User: What chemical problem does this site on an Abi family protein from Enterobacterales pose?

Target: MLLLKYRNDILARLGIPPGNGPILQNWLSAMNVLRNRCAHHSRIWNKVNEPKLKPLPNHPFFNKLGLTDDSYERMYGMIAILWFLIKEIGPDSKWISTVADLIDNKPELPGCNLTAMGLPNNDGFPRALFDIE

Starting binder: DEEEEEEEEIEELFDVLREIVSVLDQGNSPEATARFLRRIIRRFFGDEDDDLEDFVDEGAQYSPLLVMLVVMFEILKAELRRFARRRRRRRDDD

Expert: A binder must cover a broad, greasy helical surface while accommodating the charged and polar groups around it. The starting minibinder, 94 residues long, does so mainly with helices 1 and 4. All structures and binding changes here are computed, not measured.

User: Each step alters the parent sequence, the best binder so far. Classify the effect on binding of E to K at position 6, E to G at 58, E to P at 74 and A to V at 84.

Expert: Greatly decreased, by prediction. Binder K6 trades a salt bridge with target R7 for one with D9, P74 cannot pair with target R35, and the pose shifts. Proline may also distort helix 4.

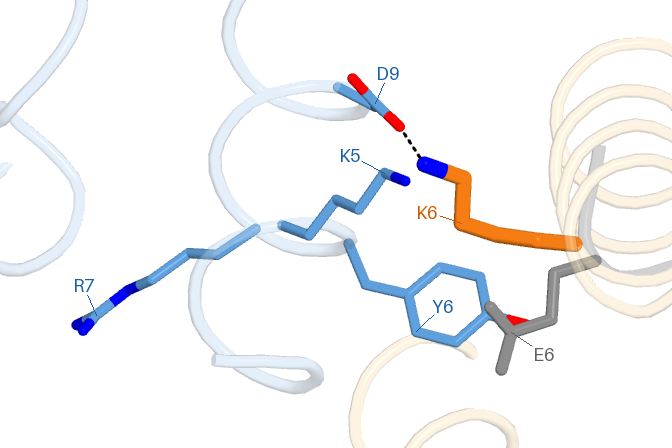
E to K at position 6 near target Y6, R7 and D9, with the old side chain gray, the new orange and target residues blue. These views use one predicted model apiece and draw its polar contacts as dashes; a bond that most other predictions lack is treated as absent in the text.

User: Characterise the outcome of V to M at position 21 and F to L at 73.

Expert: Severely impaired predicted binding, with no reliable placement. Parent V21 rests against target I86 and I89, and F73 against L28, M31, L82 and L85. Reshaping both may spoil the hydrophobic fit.

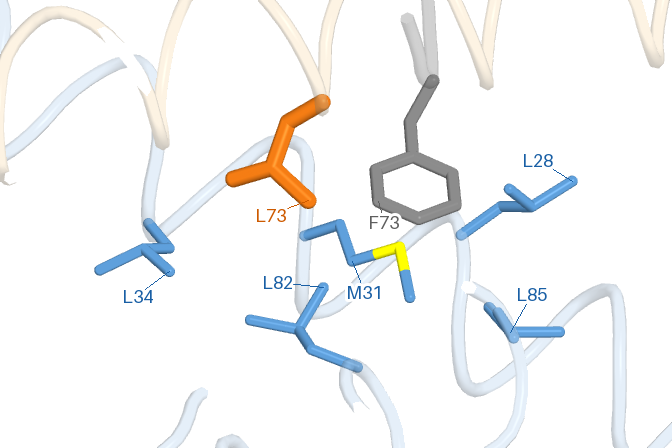
F to L at position 73, near target L28, M31, L82 and L85.

User: How would D to E at position 49, L to E at 52, F to M at 55 and R to E at 91 change engagement?

Expert: They sharply weaken modelled engagement and shift the pose. Binder F55 covers target R35, C38 and A39, whereas none of the new residues holds a contact. Losing that ring is a plausible cause.

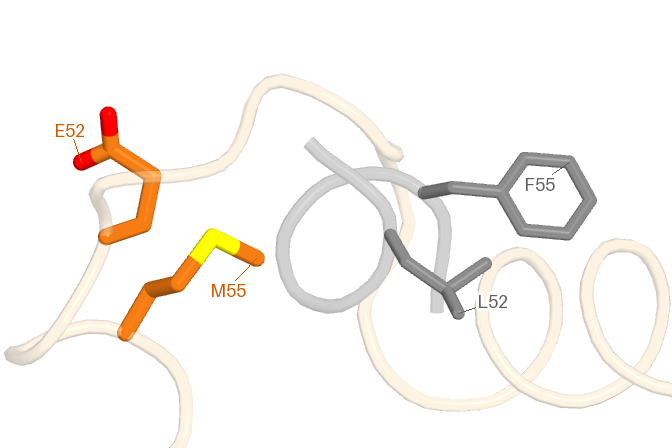
F to M at position 55 and L to E at 52, with the old binder laid onto the new pose.

User: Good or bad for binding: L to T at position 69 and V to I at 70?

Expert: Good, as predicted, and this becomes the parent sequence. Binder L69 lies against target I86 and W95; the smaller T69 meets L82 and hydrogen-bonds to W95. The longer I70 keeps target R35 and adds L34. Either substitution could carry the gain.

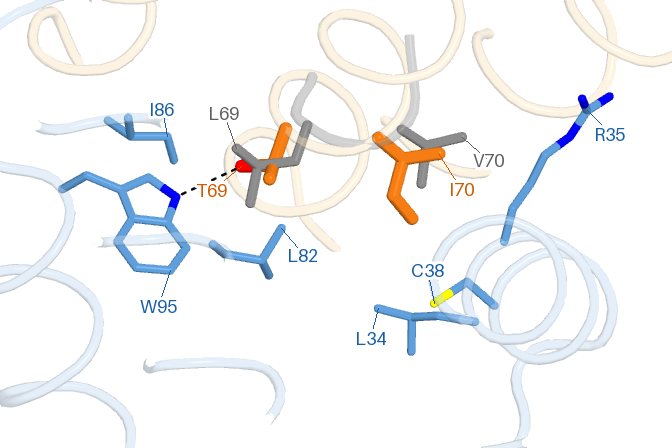
L to T at position 69 and V to I at 70, near target L34, R35, L82 and W95.

User: Do I to L at position 10, L to A at 17, E to D at 58 and L to V at 76 compromise recognition?

Expert: Yes, badly in the prediction. Binder position 10 leaves target I10 and only grazes R13, while V76 loses target L14, although A17 still reaches I89. Thinner hydrophobic cover probably hurts.

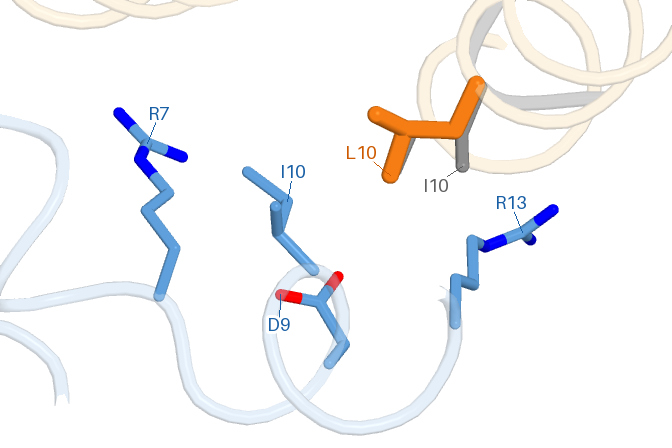
I to L at position 10, near target I10 and R13.

User: True or false: E to R at position 6, M to P at 72, F to V at 73 and L to V at 76 make a weaker binder.

Expert: True, far weaker as computed, with no trustworthy pose. Binder R6 replaces the acid paired with target R7, proline threatens helix 4, and the valines offer less surface where the parent covers target L14, M31 and L85.

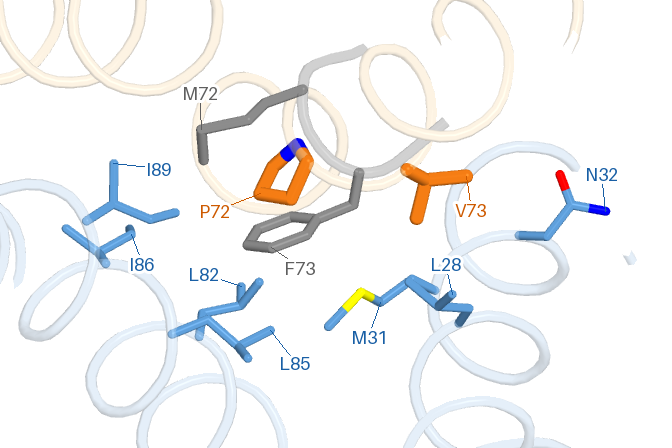
F to V at position 73 and M to P at 72, near target M31, L85 and I86.

User: Classify I to P at position 10, L to E at 65, T to I at 69 and M to E at 72.

Expert: Predicted binding is greatly decreased, and placement is uncertain. Parent L65 touches target W95 and T98, and M72 touches I86, so glutamates could be costly to bury. I69 also lacks the hydroxyl for bonding to target W95.

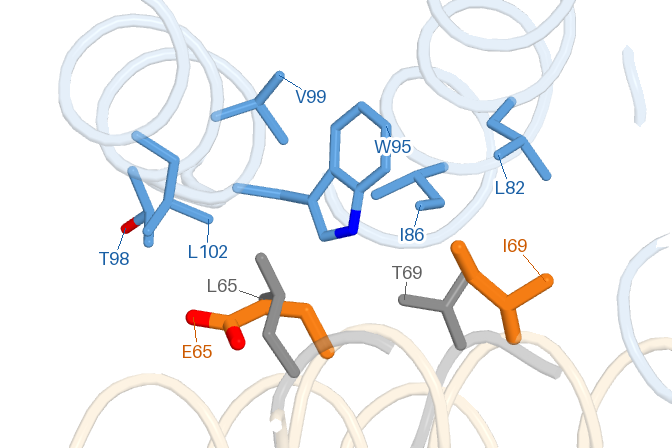
T to I at position 69 and L to E at 65, laid onto the earlier pose near target L82, W95 and T98.

User: Characterise F to Y at position 14, L to W at 66, E to D at 74 and L to W at 76.

Expert: Strongly impaired predicted binding. Binder W66 newly reaches target W45, M75 and L82, W76 adds L24 and L28, and D74 keeps its bridge to R35. However, binder positions 10 and 14 both lose target I10. The extra bulk may disturb the fit elsewhere.

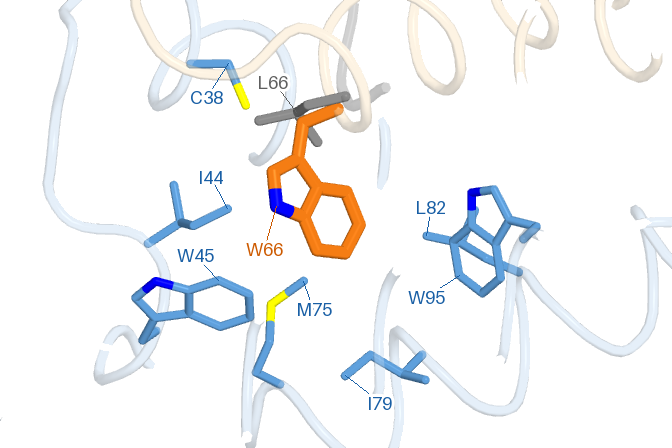
L to W at position 66, near target I44, W45, M75 and L82.

User: How would D to S at position 25, F to W at 55, T to R at 69 and K to M at 77 change engagement?

Expert: They greatly weaken it in the model, leaving no dependable pose. Parent D25 hydrogen-bonds to target S93 and the K94 backbone, which serine may not reach. Arginine could also be too large and charged for the spot beside target L82.

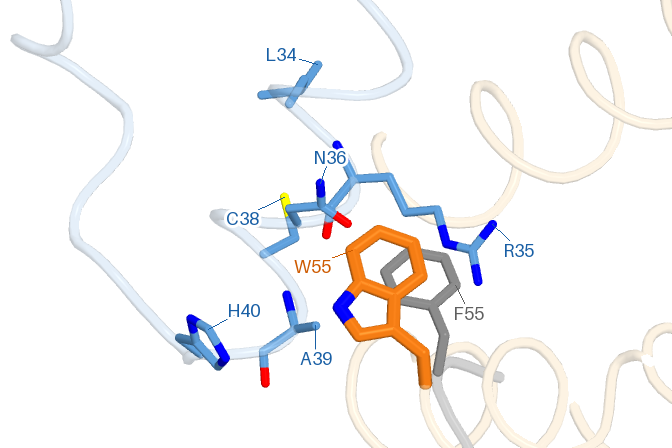
F to W at position 55, laid onto the earlier pose near target R35, C38 and A39.

User: Good or bad: I to W at position 10 and T to F at 69?

Expert: Very bad, by prediction, with no settled arrangement. The rings may crowd places that compact residues fill, binder position 10 against target I10 and R13, and 69 against L82 and W95.

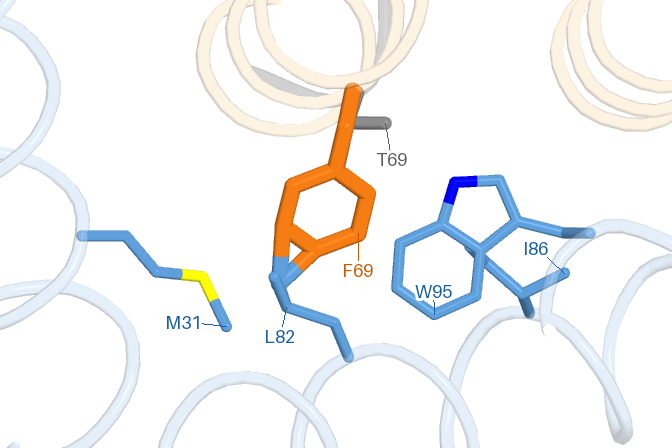
T to F at position 69, near target L82, I86 and W95.

User: Do L to M at position 24, E to D at 74, K to R at 77 and R to A at 91 compromise recognition?

Expert: No, predicted recognition improves, giving a new parent sequence. Binder D74 keeps the bridge to target R35 and adds a hydrogen bond to N32, while R77 lies against both L28 and N32. M24 loosens on target W95, and position 91 has no stable contact either way. The gains at target N32 are a likely explanation, though no substitution is isolated.

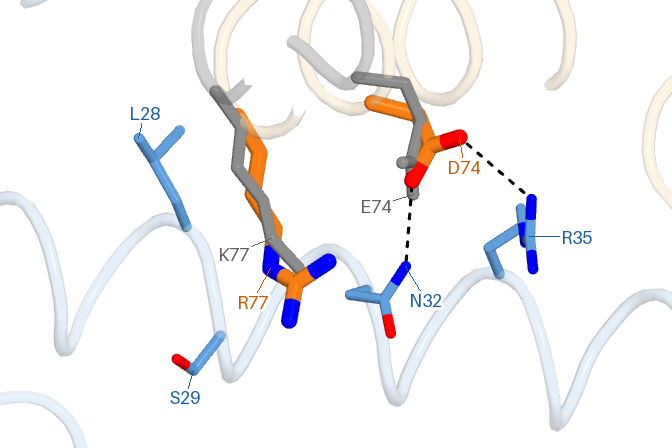
K to R at position 77 and E to D at 74, near target L28, N32 and R35.

User: True or false: T to E at position 69, F to M at 73, D to S at 74 and R to E at 89 make a weaker binder.

Expert: True, much weaker as modelled. Binder E69 loses target W95, M73 leaves L82, L85 and I86, and S74 gives up the bonds to N32 and R35. Polar anchoring and packing erode together.

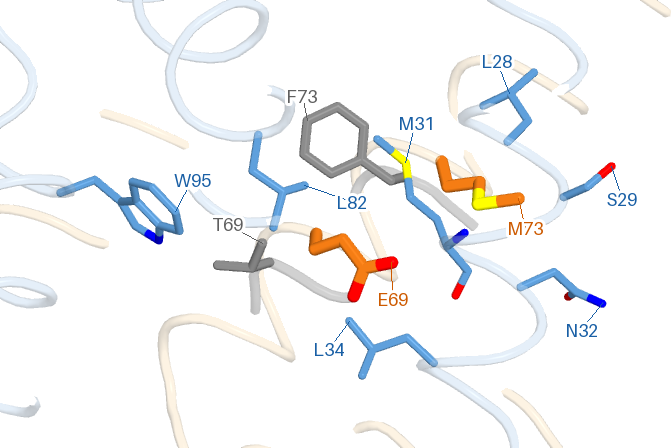
F to M at position 73 and T to E at 69, near target M31, L82 and W95.

User: Classify L to V at position 17, L to F at 76, R to W at 77 and L to D at 80.

Expert: Predicted binding is greatly decreased. The first three keep their partners, but binder D80 abandons target Y6 and I10, and binder R81 and A84 lose target L4. An acid probably suits this nonpolar patch poorly.

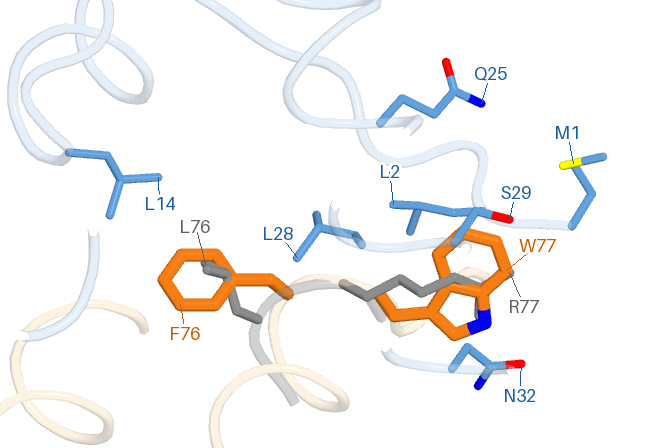
L to F at position 76 and R to W at 77, near target L14, L28 and N32.

User: Characterise F to Q at position 14, D to Q at 49, F to Y at 55 and R to V at 77.

Expert: Heavily impaired binding is expected. Binder Q14 hydrogen-bonds to target R13 but loses I10 and L14, Y55 loses R35, and V77 loses N32. The new bond apparently cannot repay the lost packing.

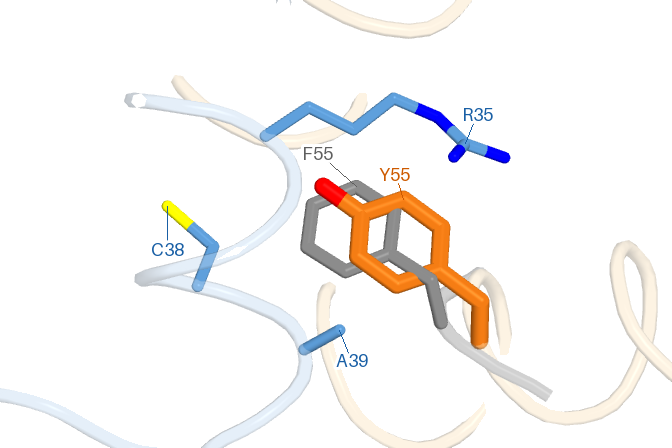
F to Y at position 55, near target R35, C38 and A39.

User: How would F to M at position 73 and L to I at 76 change engagement?

Expert: They weaken predicted engagement. Binder M73 keeps target M31, L82 and L85 but drops L28 and I86. I76 retains target L14 and L28, while binder D74 loses its bond to target N32.

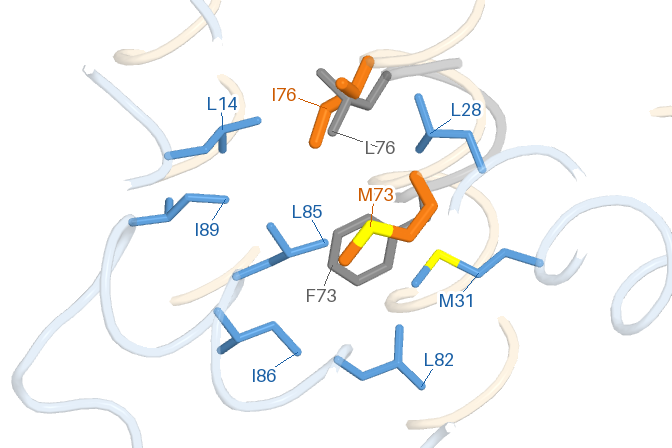
F to M at position 73 and L to I at 76, near target L14, L28 and M31.

User: Good or bad: Y to I at position 62 and F to M at 73?

Expert: Neither; predicted binding barely shifts, and the parent stays. Binder position 62 only brushes the target before and after, and M73 makes the same contacts as in the previous step. Methionine therefore seems tolerable, which casts suspicion on I76 there, although its contacts do not show why.

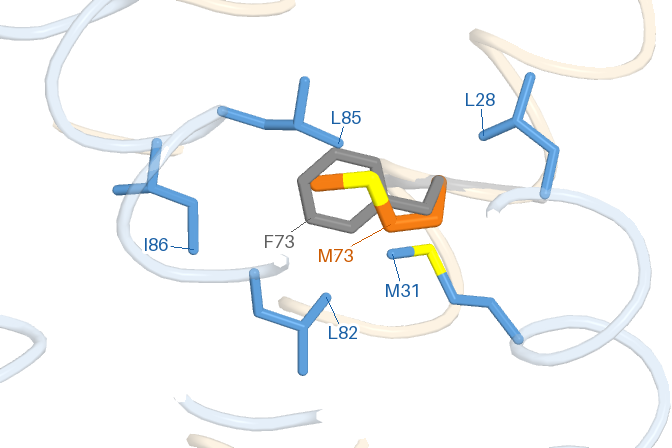
F to M at position 73, near target M31, L82 and L85.

User: Do E to I at position 11, F to L at 14, L to M at 66 and D to A at 74 compromise recognition?

Expert: Yes, severely in the model, which finds no convincing pose. Binder E11 and D74 pair with target R13 and R35, and their uncharged replacements cannot. The ring covering target I10 and L14 also goes.

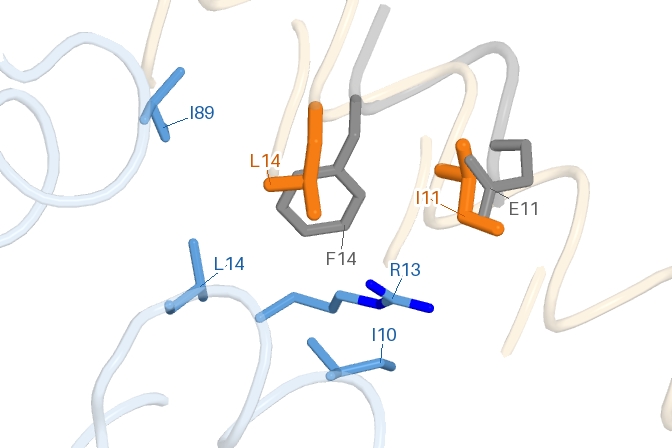
F to L at position 14 and E to I at 11, near target I10, R13 and L14.

User: True or false: E to H at position 11, L to A at 52, I to V at 70 and L to A at 80 make a weaker binder.

Expert: True, far weaker by prediction, and placement is unresolved. The acid facing target R13 disappears, and smaller side chains probably leave gaps around target R35, Y6 and I10.

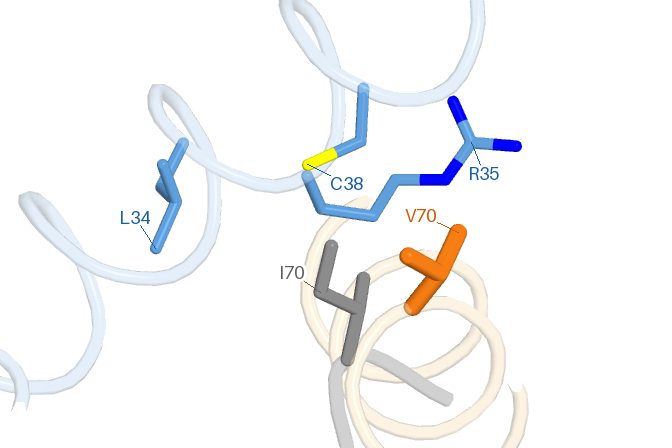
I to V at position 70, near target L34, R35 and C38.

User: Classify E to A at position 58 and T to L at 69.

Expert: Predicted binding is greatly decreased. Binder A58 loses a hydrogen bond to target H41. L69 touches target I86 and W95, as at the start, but lacks threonine's bond to W95. Either loss could matter.

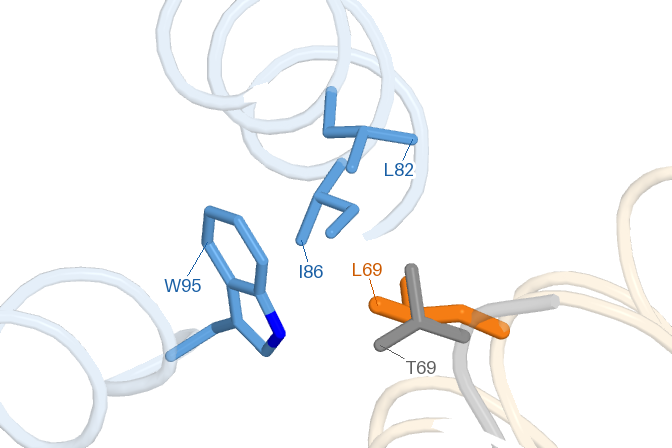
T to L at position 69, near target L82, I86 and W95.

User: Which design is best overall?

Expert: The parent sequence carrying M24, T69, I70, D74, R77 and A91. It is predicted to bind far better than the start, with a confidently modelled interface.

Final binder: DEEEEEEEEIEELFDVLREIVSVMDQGNSPEATARFLRRIIRRFFGDEDDDLEDFVDEGAQYSPLLVMTIVMFDILRAELRRFARRRRRRADDD

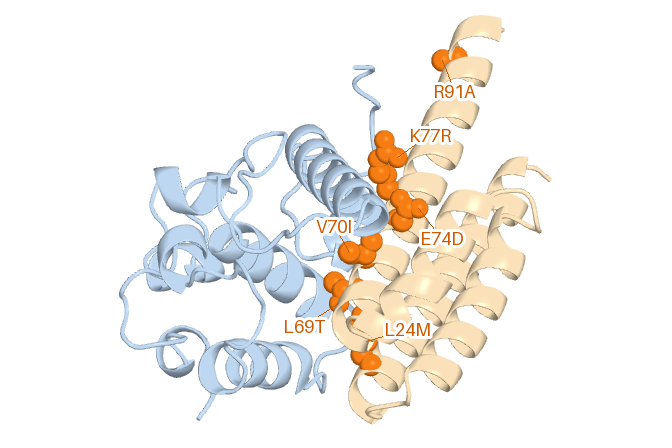
The final complex, with the target pale blue, the binder pale orange and side chains that differ from the start as orange spheres.

User: What does this target want from a binder?

Expert: The predictions favor a fitted hydrophobic face, though grouped substitutions make individual preferences tentative. Binder I10, F14, L76 and L80 cover the patch around target I10 and L14, L17 and V21 meet I89, and F55 and I70 flank R35. Position 73 suits phenylalanine, or apparently methionine, against target M31, L82 and L85.

The favored polar partners are a small hydroxyl-bearing residue at binder position 69 for target W95, acids at 6, 11 and 74 for R7, R13 and R35, and arginine at 77 beside N32. Binder D25 and E58 supply hydrogen bonds to the target's K94 backbone and H41.

The predictions argue against helix prolines, charges on the hydrophobic face, bulky residues at binder position 69, and shrinking several packing residues at once.